# Fitting a minibinder to a Paenibacillus immunity protein

How can a small helical protein satisfy a surface that mixes acidic, basic and greasy side chains? That is the problem posed by this site on a contact-dependent growth inhibition system immunity protein from Paenibacillus. All structures and outcomes here are computed predictions, not laboratory measurements.

Target sequence: MNFNKNDLTIRKLRELNGDMGEVISDEISPLSVWYAGIQNIQLLNLDDGDVAKLIRQNLILEFAIPESIRRLNQLPTAGKIYVGELMNSFNHIKCEFWTRNVICTKESCEFFKRLKSHPLLVHFQWELEEEKQDYFSDLKKMISTLEEVLKRIGG

Starting binder, 71 residues: SEEERIEELIREAVAKYLEAYLRSKEPREVERAALYFVNSVGEQRGFSEETLREIRRRVIEALRELAREAQ

Predicted starting complex, target first:
């Protein structure tokens, strides 16, 4: 059964994970100000930079990962701060998450392997060759990480 | 002036990250850190997204040029 939960707010998604606490902005921590500020925004309405930040900060990954994959399937080079930011954000996910979420790990591994040959990536007009090399290096690193996790788990 | 404020942020970012950039085994990660610094500080200082995109580009160009000169 496929549920699309990206039309829920960040607060509601946290509630589904059992996190009922208020997000407190202390006004000194830019991270806490940012996170408090997105609580009432639907996940599907966050820009690519905010979704990438959810991933980098390992927040609500059970929902942020499917939404990220959906966006990457539409545009492999998605990002706000740099080309490929969304894809590379996955390299910041803690290994512990991958180990504990085997199905997600397998599905993500299959996805990133397919991403290498995605038409919009293959035909992307790179401004600099170095940017292309960086993107594929990051993608290879992500695939290697997932393969190593799956190997260690017994697959 | 606005250009002076732009150049100040560029110099700050370069000064903050140049040593790490020259020493790092993964200089592209240092470039990305510099871009996040520029975005965070620049938004706080009220620069437009268009201006921040230009500042980010110039910071990367400066780091790369200085690294080439250090060779």
């Amino acid at each position: 059964m496929n549920f699309n939960k990206n039309d829920l707010t960040i607060r509601k998604l946290r509630e589904l994970n059992g996190d009922m606490g208020e997000v407190i902005s202390d006004e000194i921590s830019p991270l806490s100000v940012w996170y408090a500020g997105i609580q009432n925004i639907q996940l599907l309405n966050l820009d690519d930079g905010d979704v990438a930040k959810l991933i980098r900060q390992n927040l609500i990954l059970e929902f942020a990962i499917p939404e990220s994959i959906r966006r990457l399937n539409q545009l492999p080079t998605a990002g706000k701060i740099y080309v490929g930011e969304l894809m590379n954000s996955f390299n910041h996910i803690k290994c512990e998450f991958w180990t504990r979420n085997v199905i997600c790990t397998k599905e993500s591994c299959e996805f990133f392997k397919r991403l290498k040959s995605h038409p919009l990536l293959v035909h992307f007009q790179w401004e600099l060759e170095e940017e292309k090399q960086d993107y594929f290096s990051d993608l290879k690193k992500m695939i290697s990480t997932l393969e190593e996790v799956l190997k260690r788990i017994g697959g | 002036s606005e250009e002076e404020r732009i150049e100040e942020l560029i110099r700050e970012a370069v000064a903050k990250y140049l040593e790490a950039y020259l020493r790092s085994k993964e200089p592209r990660e240092v470039e990305r850190a510099a871009l996040y610094f520029v975005n965070s500080v620049g938004e706080q200082r009220g620069f437009s997204e268009e201006t921040l995109r230009e500042i980010r580009r110039r910071v990367i160009e400066a780091l790369r040029e200085l690294a080439r000169e250090a060779q």

Each design mutates the incumbent, the best binder so far, and is compared with it. Residues belong to the binder unless marked as the target's.

## Design 1

Problem: In helix 2, Arg28 contacts target Asp134 and Asp138, and Leu35 rests on target Ile81; in helix 3, Glu49 grazes target Lys80. What follows from Arg28 to Gln, Leu35 to Met and Glu49 to Arg?

Solution: Predicted binding is far weaker, with no reliable pose. Losing arginine's salt bridge to target Asp138 may contribute.

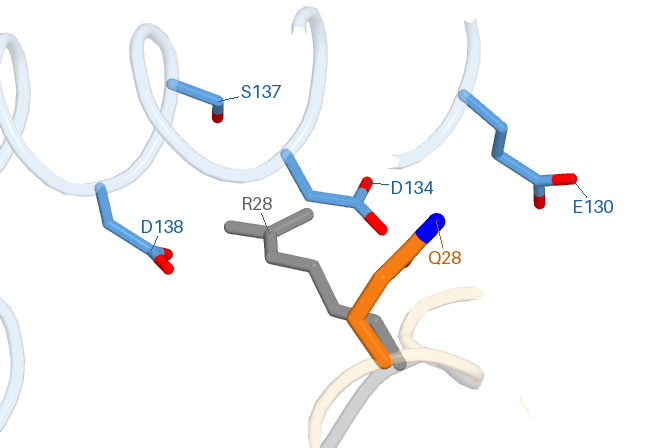
Arg28 to Gln near target Asp134 and Asp138, with old side chains gray, new ones orange and target residues blue. Here and below, any dashes link polar atoms that lie close in one sampled model; the text goes by what most predictions agree on, which may be fewer bonds.

## Design 2

Problem: Ala20 (helix 1) and Phe37 (helix 2) make no lasting target contact, while Arg56 (helix 3) leans on target Ile81. How do Ala20 to Glu, Phe37 to Lys and Arg56 to Lys fare?

Solution: They are predicted to be tolerated, without gain, so the incumbent stays. Lys56 hydrogen-bonds to target Ile81's backbone, perhaps compensating for lost packing.

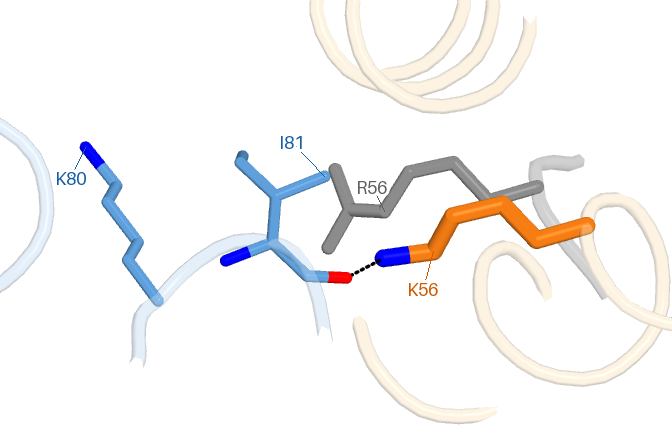
Arg56 to Lys beside target Lys80 and Ile81.

## Design 3

Problem: Arg28 pairs with target Asp138, and Arg64 (helix 3) with target Glu130. What about Arg28 to Tyr and Arg64 to Ile?

Solution: The model finds binding much less likely and cannot place the binder confidently. Neither replacement is charged, which probably leaves this acidic patch short of partners.

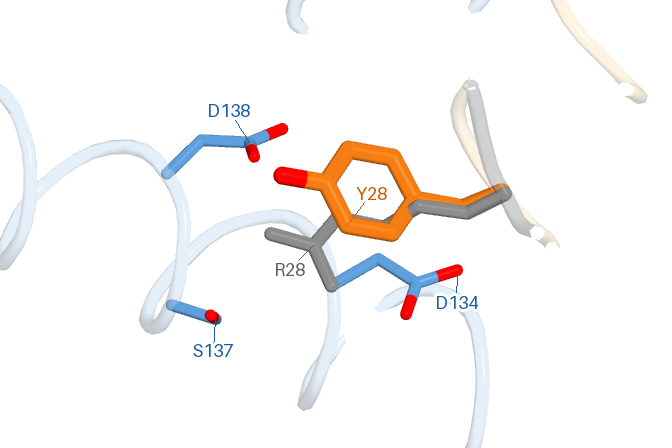
Arg28 to Tyr, overlaid near target Asp134 and Asp138.

## Design 4

Problem: Glu26, in a loop, skims target Lys141; Glu43 (helix 2) and Glu49 skim target Lys80. What happens with Glu26 to Val, Glu43 to Ser and Glu49 to Lys?

Solution: Predicted affinity decreases sharply, and the pose becomes uncertain. Even loosely placed acids may matter, since electrostatic attraction acts at a distance.

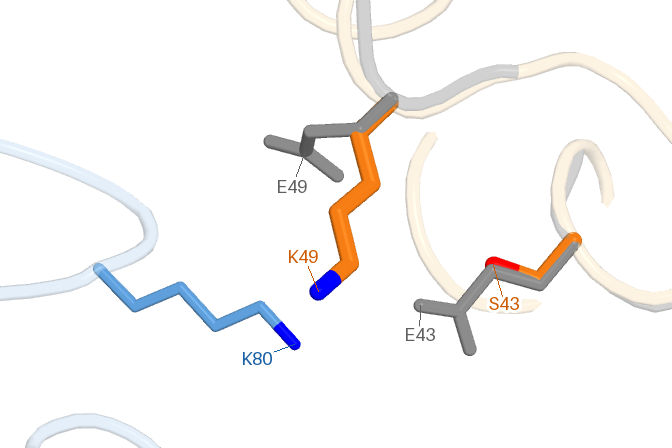
Glu43 to Ser and Glu49 to Lys, overlaid near target Lys80.

## Design 5

Problem: Arg32 (helix 2) lies against target Tyr82 and pairs with target Asp138, while Leu35 meets target Ile81. What do Arg32 to Asn and Leu35 to Phe bring?

Solution: The design is far inferior by the score and lacks a dependable pose. Asparagine probably has neither the reach nor the charge required.

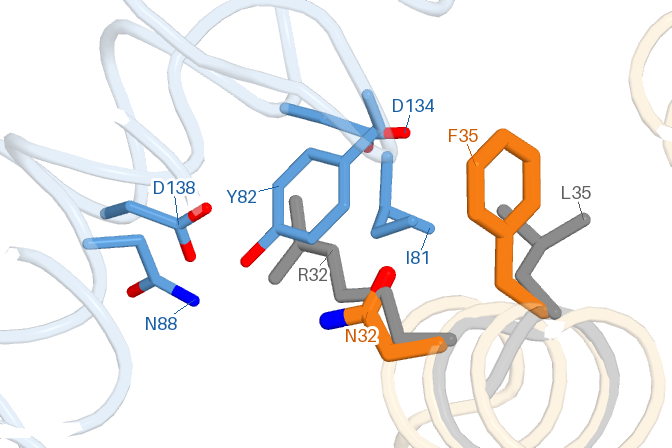
Arg32 to Asn and Leu35 to Phe, overlaid near target Ile81, Tyr82 and Asp138.

## Design 6

Problem: Glu29 (helix 2) sits near the like-charged target Asp138, and Arg56 touches target Ile81. Where do Glu29 to Lys and Arg56 to Trp lead?

Solution: Predicted binding is weaker, and no convincing pose emerges. Charge reversal looks attractive, but the contacts cannot show which mutation is responsible.

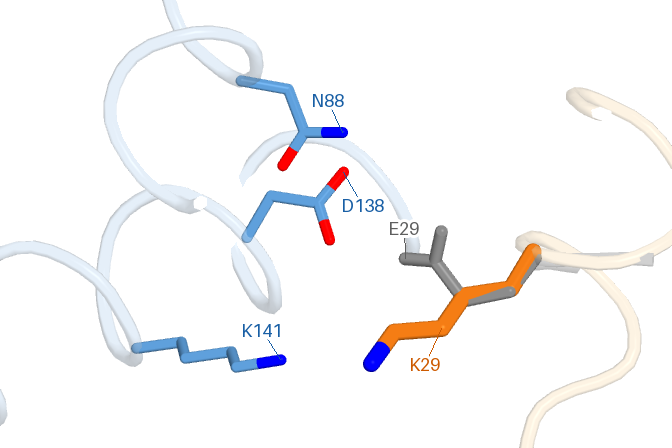
Glu29 to Lys, overlaid near target Asp138 and Lys141.

## Design 7

Problem: Gln44 (helix 2), Ile60 and Leu63 (helix 3) have no consistent target contacts. What results from Gln44 to Tyr, Ile60 to Leu and Leu63 to Val?

Solution: Predicted affinity increases greatly, and this becomes the incumbent. Tyr44 covers target Ile28, Pro30 and Val33, plausibly burying nonpolar surface. Leu60 and Val63 stay off the interface but could help indirectly.

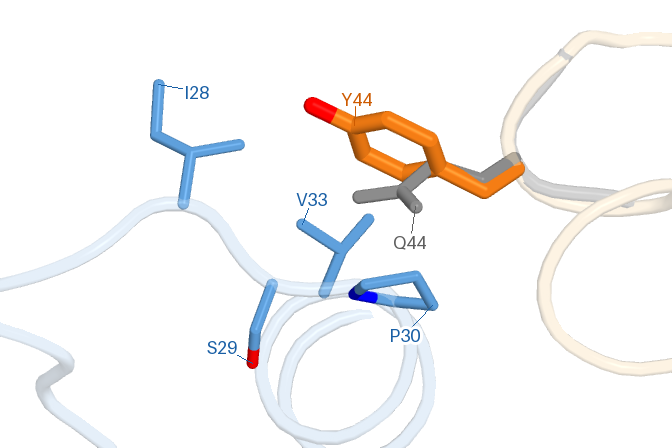
Gln44 to Tyr beside target Ile28, Pro30 and Val33.

## Design 8

Problem: Ser40 (helix 2) brushes target Pro30, Leu31 and Lys53, and Tyr44 covers the neighboring nonpolar patch. How do Ser40 to Asp and Tyr44 to Ala compare?

Solution: The design is superior by the score and takes over, retaining Leu60 and Val63. Asp40 and Glu43 both form salt bridges with target Lys53, the likely benefit. Ala44 still touches target Pro30, so the ring appears dispensable here.

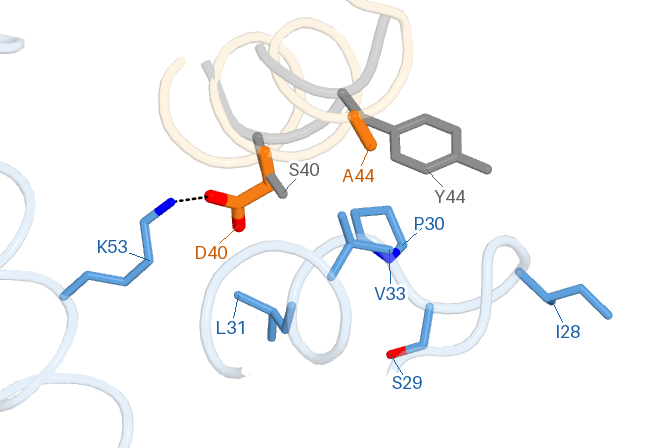
Tyr44 to Ala and Ser40 to Asp beside target Pro30 and Lys53.

## Design 9

Problem: Arg32 still engages target Tyr82 and Asp138, and Leu35 target Ile81. What is the effect of Arg32 to Tyr and Leu35 to Phe?

Solution: The pair is predicted to be severely damaging. Tyr32 hydrogen-bonds to target Asp138, and Phe35 extends to target Tyr82. A neutral hydrogen bond may poorly replace a salt bridge, though Phe35, shared with design 5, is also suspect.

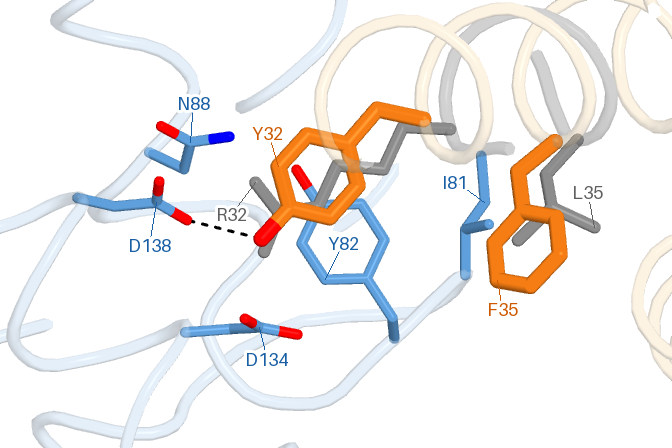
Arg32 to Tyr and Leu35 to Phe beside target Ile81, Tyr82 and Asp138.

## Design 10

Problem: Tyr36 (helix 2) contacts target Arg56 and hydrogen-bonds to target Tyr82; Glu29 is near target Asp138, Leu35 on target Ile81. What about Glu29 to Gly, Leu35 to Val and Tyr36 to His?

Solution: Binding is much less likely, by the model. Gly29 loses contact, Val35 keeps target Ile81, and His36 hydrogen-bonds to target Arg56 but leaves target Tyr82. That loss may hurt, as may glycine's tendency to loosen helices.

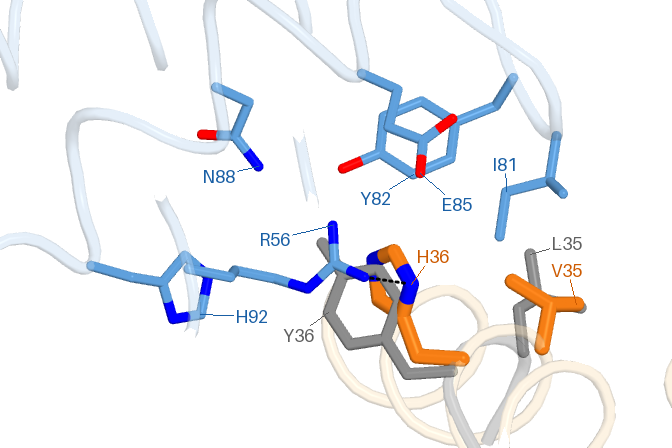
Tyr36 to His and Leu35 to Val beside target Arg56, Ile81 and Tyr82.

## Design 11

Problem: Asn39 (helix 2) rests on target Ile81, and Glu43 bridges target Lys53 and Lys80. How do Asn39 to Phe and Glu43 to Arg perform?

Solution: Predicted affinity decreases steeply. Phe39 keeps the packing, and Arg43 finds target Asp50 but sits near target Lys80. Trading attraction to the lysines for repulsion probably costs more than the new pairing returns.

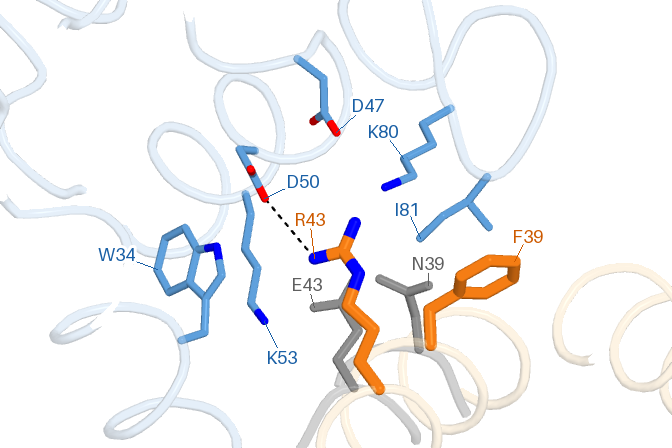
Glu43 to Arg and Asn39 to Phe beside target Asp50, Lys80 and Ile81.

## Design 12

Problem: Glu49 now pairs with target Lys80. What if Glu49 to Asp accompanies Asn39 to Phe and Glu43 to Arg?

Solution: This too is far inferior to the incumbent by the score. Asp49 preserves the salt bridge, while Arg43 reaches target Asp47 yet remains near target Lys80, suggesting the same charge conflict.

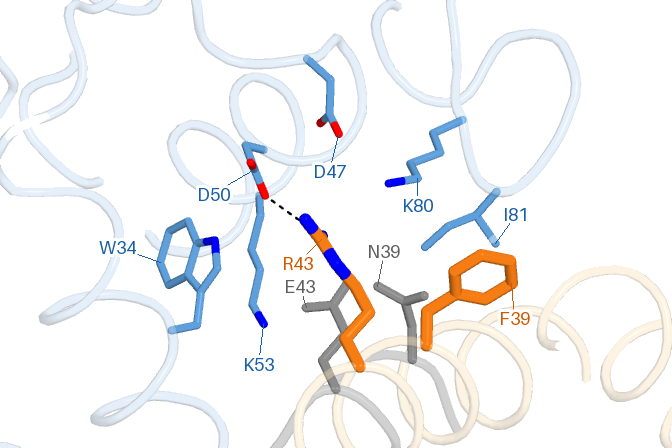
Glu43 to Arg and Asn39 to Phe beside target Asp47, Lys80 and Ile81.

## Design 13

Problem: Leu35 meets target Ile81, Tyr36 hydrogen-bonds to target Tyr82, and Glu49 pairs with target Lys80. What comes of Leu35 to Met, Tyr36 to Phe and Glu49 to Tyr?

Solution: Predicted binding is much weaker. Met35 and Phe36 both touch target Ile81 and Tyr82, and Tyr49 hydrogen-bonds to target Lys80's backbone. Extra packing apparently cannot replace Tyr36's hydroxyl and the salt bridges lost by positions 49 and 43.

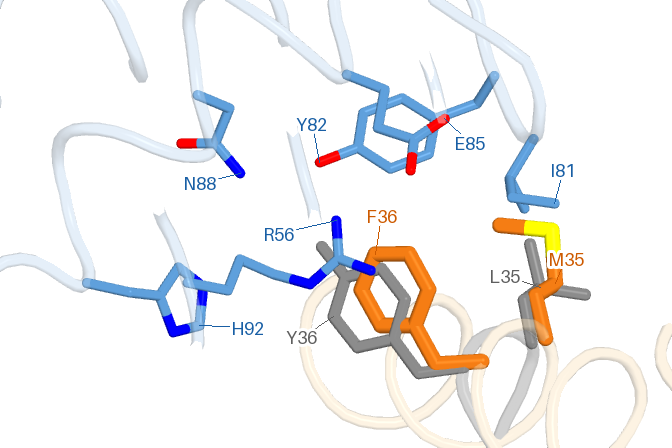
Tyr36 to Phe and Leu35 to Met beside target Arg56, Ile81 and Tyr82.

## Design 14

Problem: Glu29 neighbors target Asp138, while Glu43 and Glu49 hold the target's lysines. How does the model judge Glu29 to Ala, Glu43 to Tyr and Glu49 to Asp?

Solution: The combination is predicted to be very damaging. Ala29 loses contact, and Tyr43 settles on target Val33 and Trp34, probably a poor exchange for salt bridges. Asp49 retains target Lys80 but approaches the like-charged target Asp47.

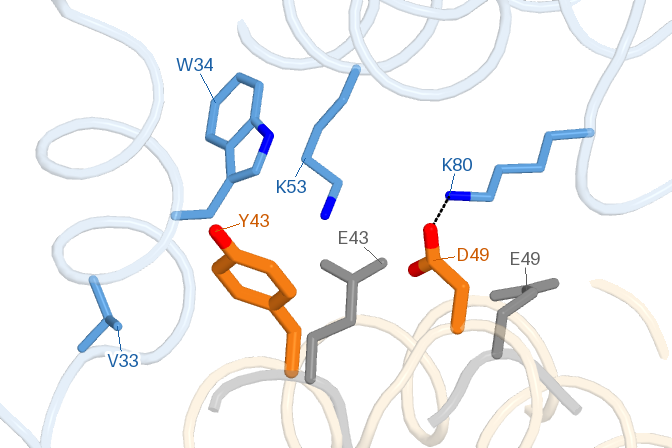
Glu43 to Tyr and Glu49 to Asp beside target Val33, Trp34 and Lys80.

## Design 15

Problem: Tyr36 contacts target Arg56 and Tyr82; Glu43 and Glu49 share target Lys80. What follows from Tyr36 to Asp, Glu43 to Asp and Glu49 to Thr?

Solution: Predicted affinity decreases heavily, with no trustworthy pose. Every side chain shortens, so they may no longer reach their partners.

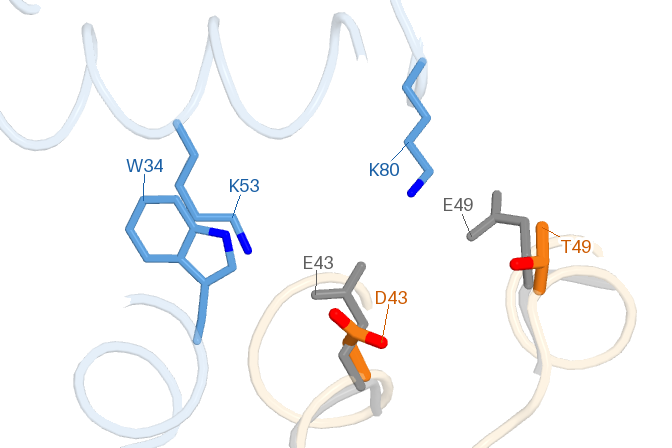
Glu43 to Asp and Glu49 to Thr, overlaid near target Lys53 and Lys80.

## Design 16

Problem: Arg28 now engages target Asp134, Ser137 and Asp138. Val41 (helix 2) grazes target Pro30, and Arg56 target Ile81. What about Arg28 to His, Val41 to Ile and Arg56 to Glu?

Solution: The model rates binding far less likely and leaves the pose unresolved. Histidine, shorter and mostly neutral, probably cannot sustain arginine's network.

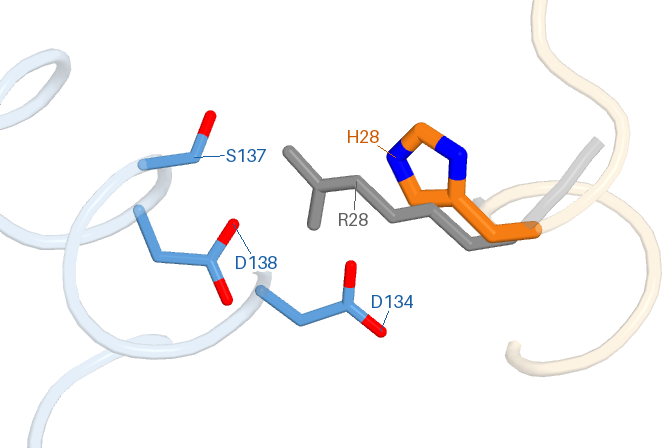
Arg28 to His, overlaid near target Asp134, Ser137 and Asp138.

## Design 17

Problem: Asn39 touches target Ile81, and Glu43 pairs with target Lys53 and Lys80. What happens with Asn39 to Gly and Glu43 to Val?

Solution: Predicted binding is far weaker. Both positions lose their contacts, which a new salt bridge between Glu29 and target Lys141 seemingly cannot offset.

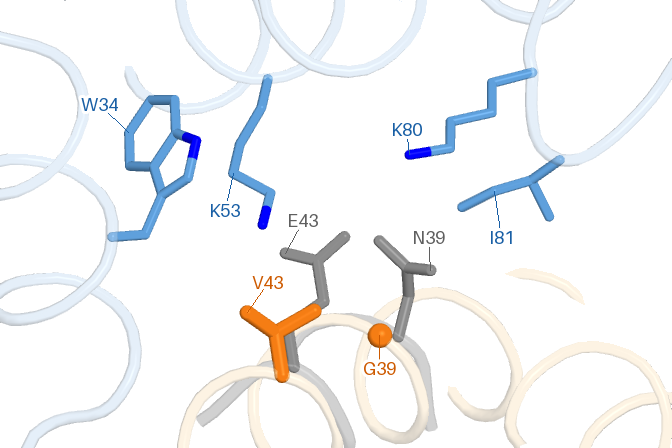
Glu43 to Val and Asn39 to Gly beside target Lys53, Lys80 and Ile81.

## Design 18

Problem: Arg32, Tyr36 and Asn39 line helix 2 against target Ile81 and Tyr82. How do Arg32 to Glu, Tyr36 to Ser and Asn39 to Asp fare?

Solution: The design is greatly inferior by the score and cannot be placed reliably. Glu32 would likely repel target Asp138, while serine gives up the aromatic packing.

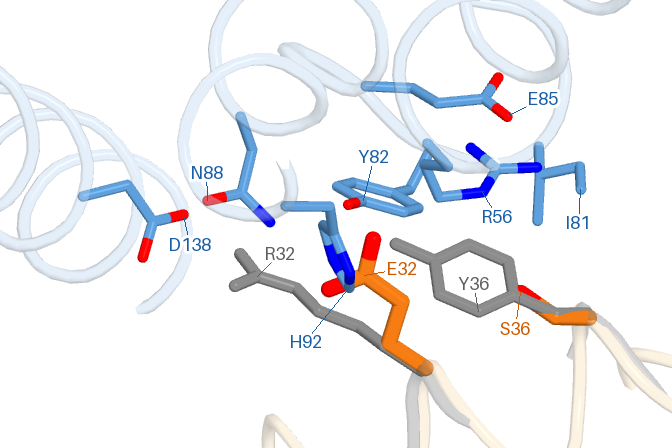
Tyr36 to Ser and Arg32 to Glu, overlaid near target Arg56, Tyr82 and Asp138.

## What this target wants

Design 8 is the overall best, far superior to the start by the score, with a confidently modelled interface. It carries Ser40 to Asp, Gln44 to Ala, Ile60 to Leu and Leu63 to Val.

Final binder: SEEERIEELIREAVAKYLEAYLRSKEPREVERAALYFVNDVGEARGFSEETLREIRRRVLEAVRELAREAQ

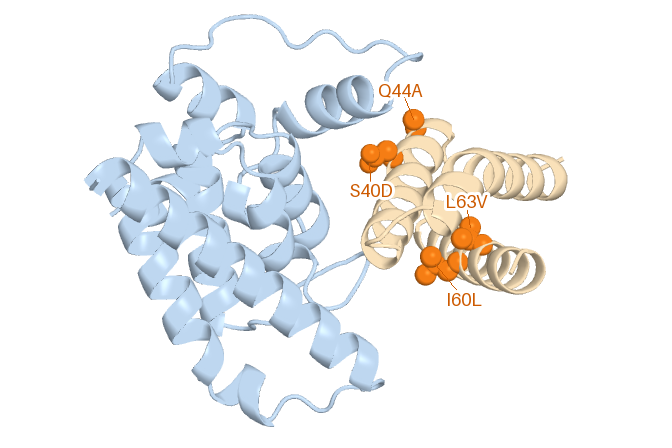
The final complex, target pale blue and binder pale orange, with side chains that differ from the start as orange spheres.

The predictions favor a helix 2 that is positive at one end and negative toward the other. Arg28 and Arg32 suit the target's acidic patch around Asp134 and Asp138. Asp40 and Glu43, joined by Glu49 from helix 3, suit target Lys53 and Lys80. Between them, Leu35 and Asn39 rest on target Ile81, and Tyr36 offers target Tyr82 a ring and a hydroxyl. A small nonpolar residue at 44 suffices for target Pro30.

Because mutations came in groups, individual roles remain inferences. Still, the predictions argue against neutralizing or reversing these paired charges, replacing Tyr36, or trading salt bridges for aromatic bulk.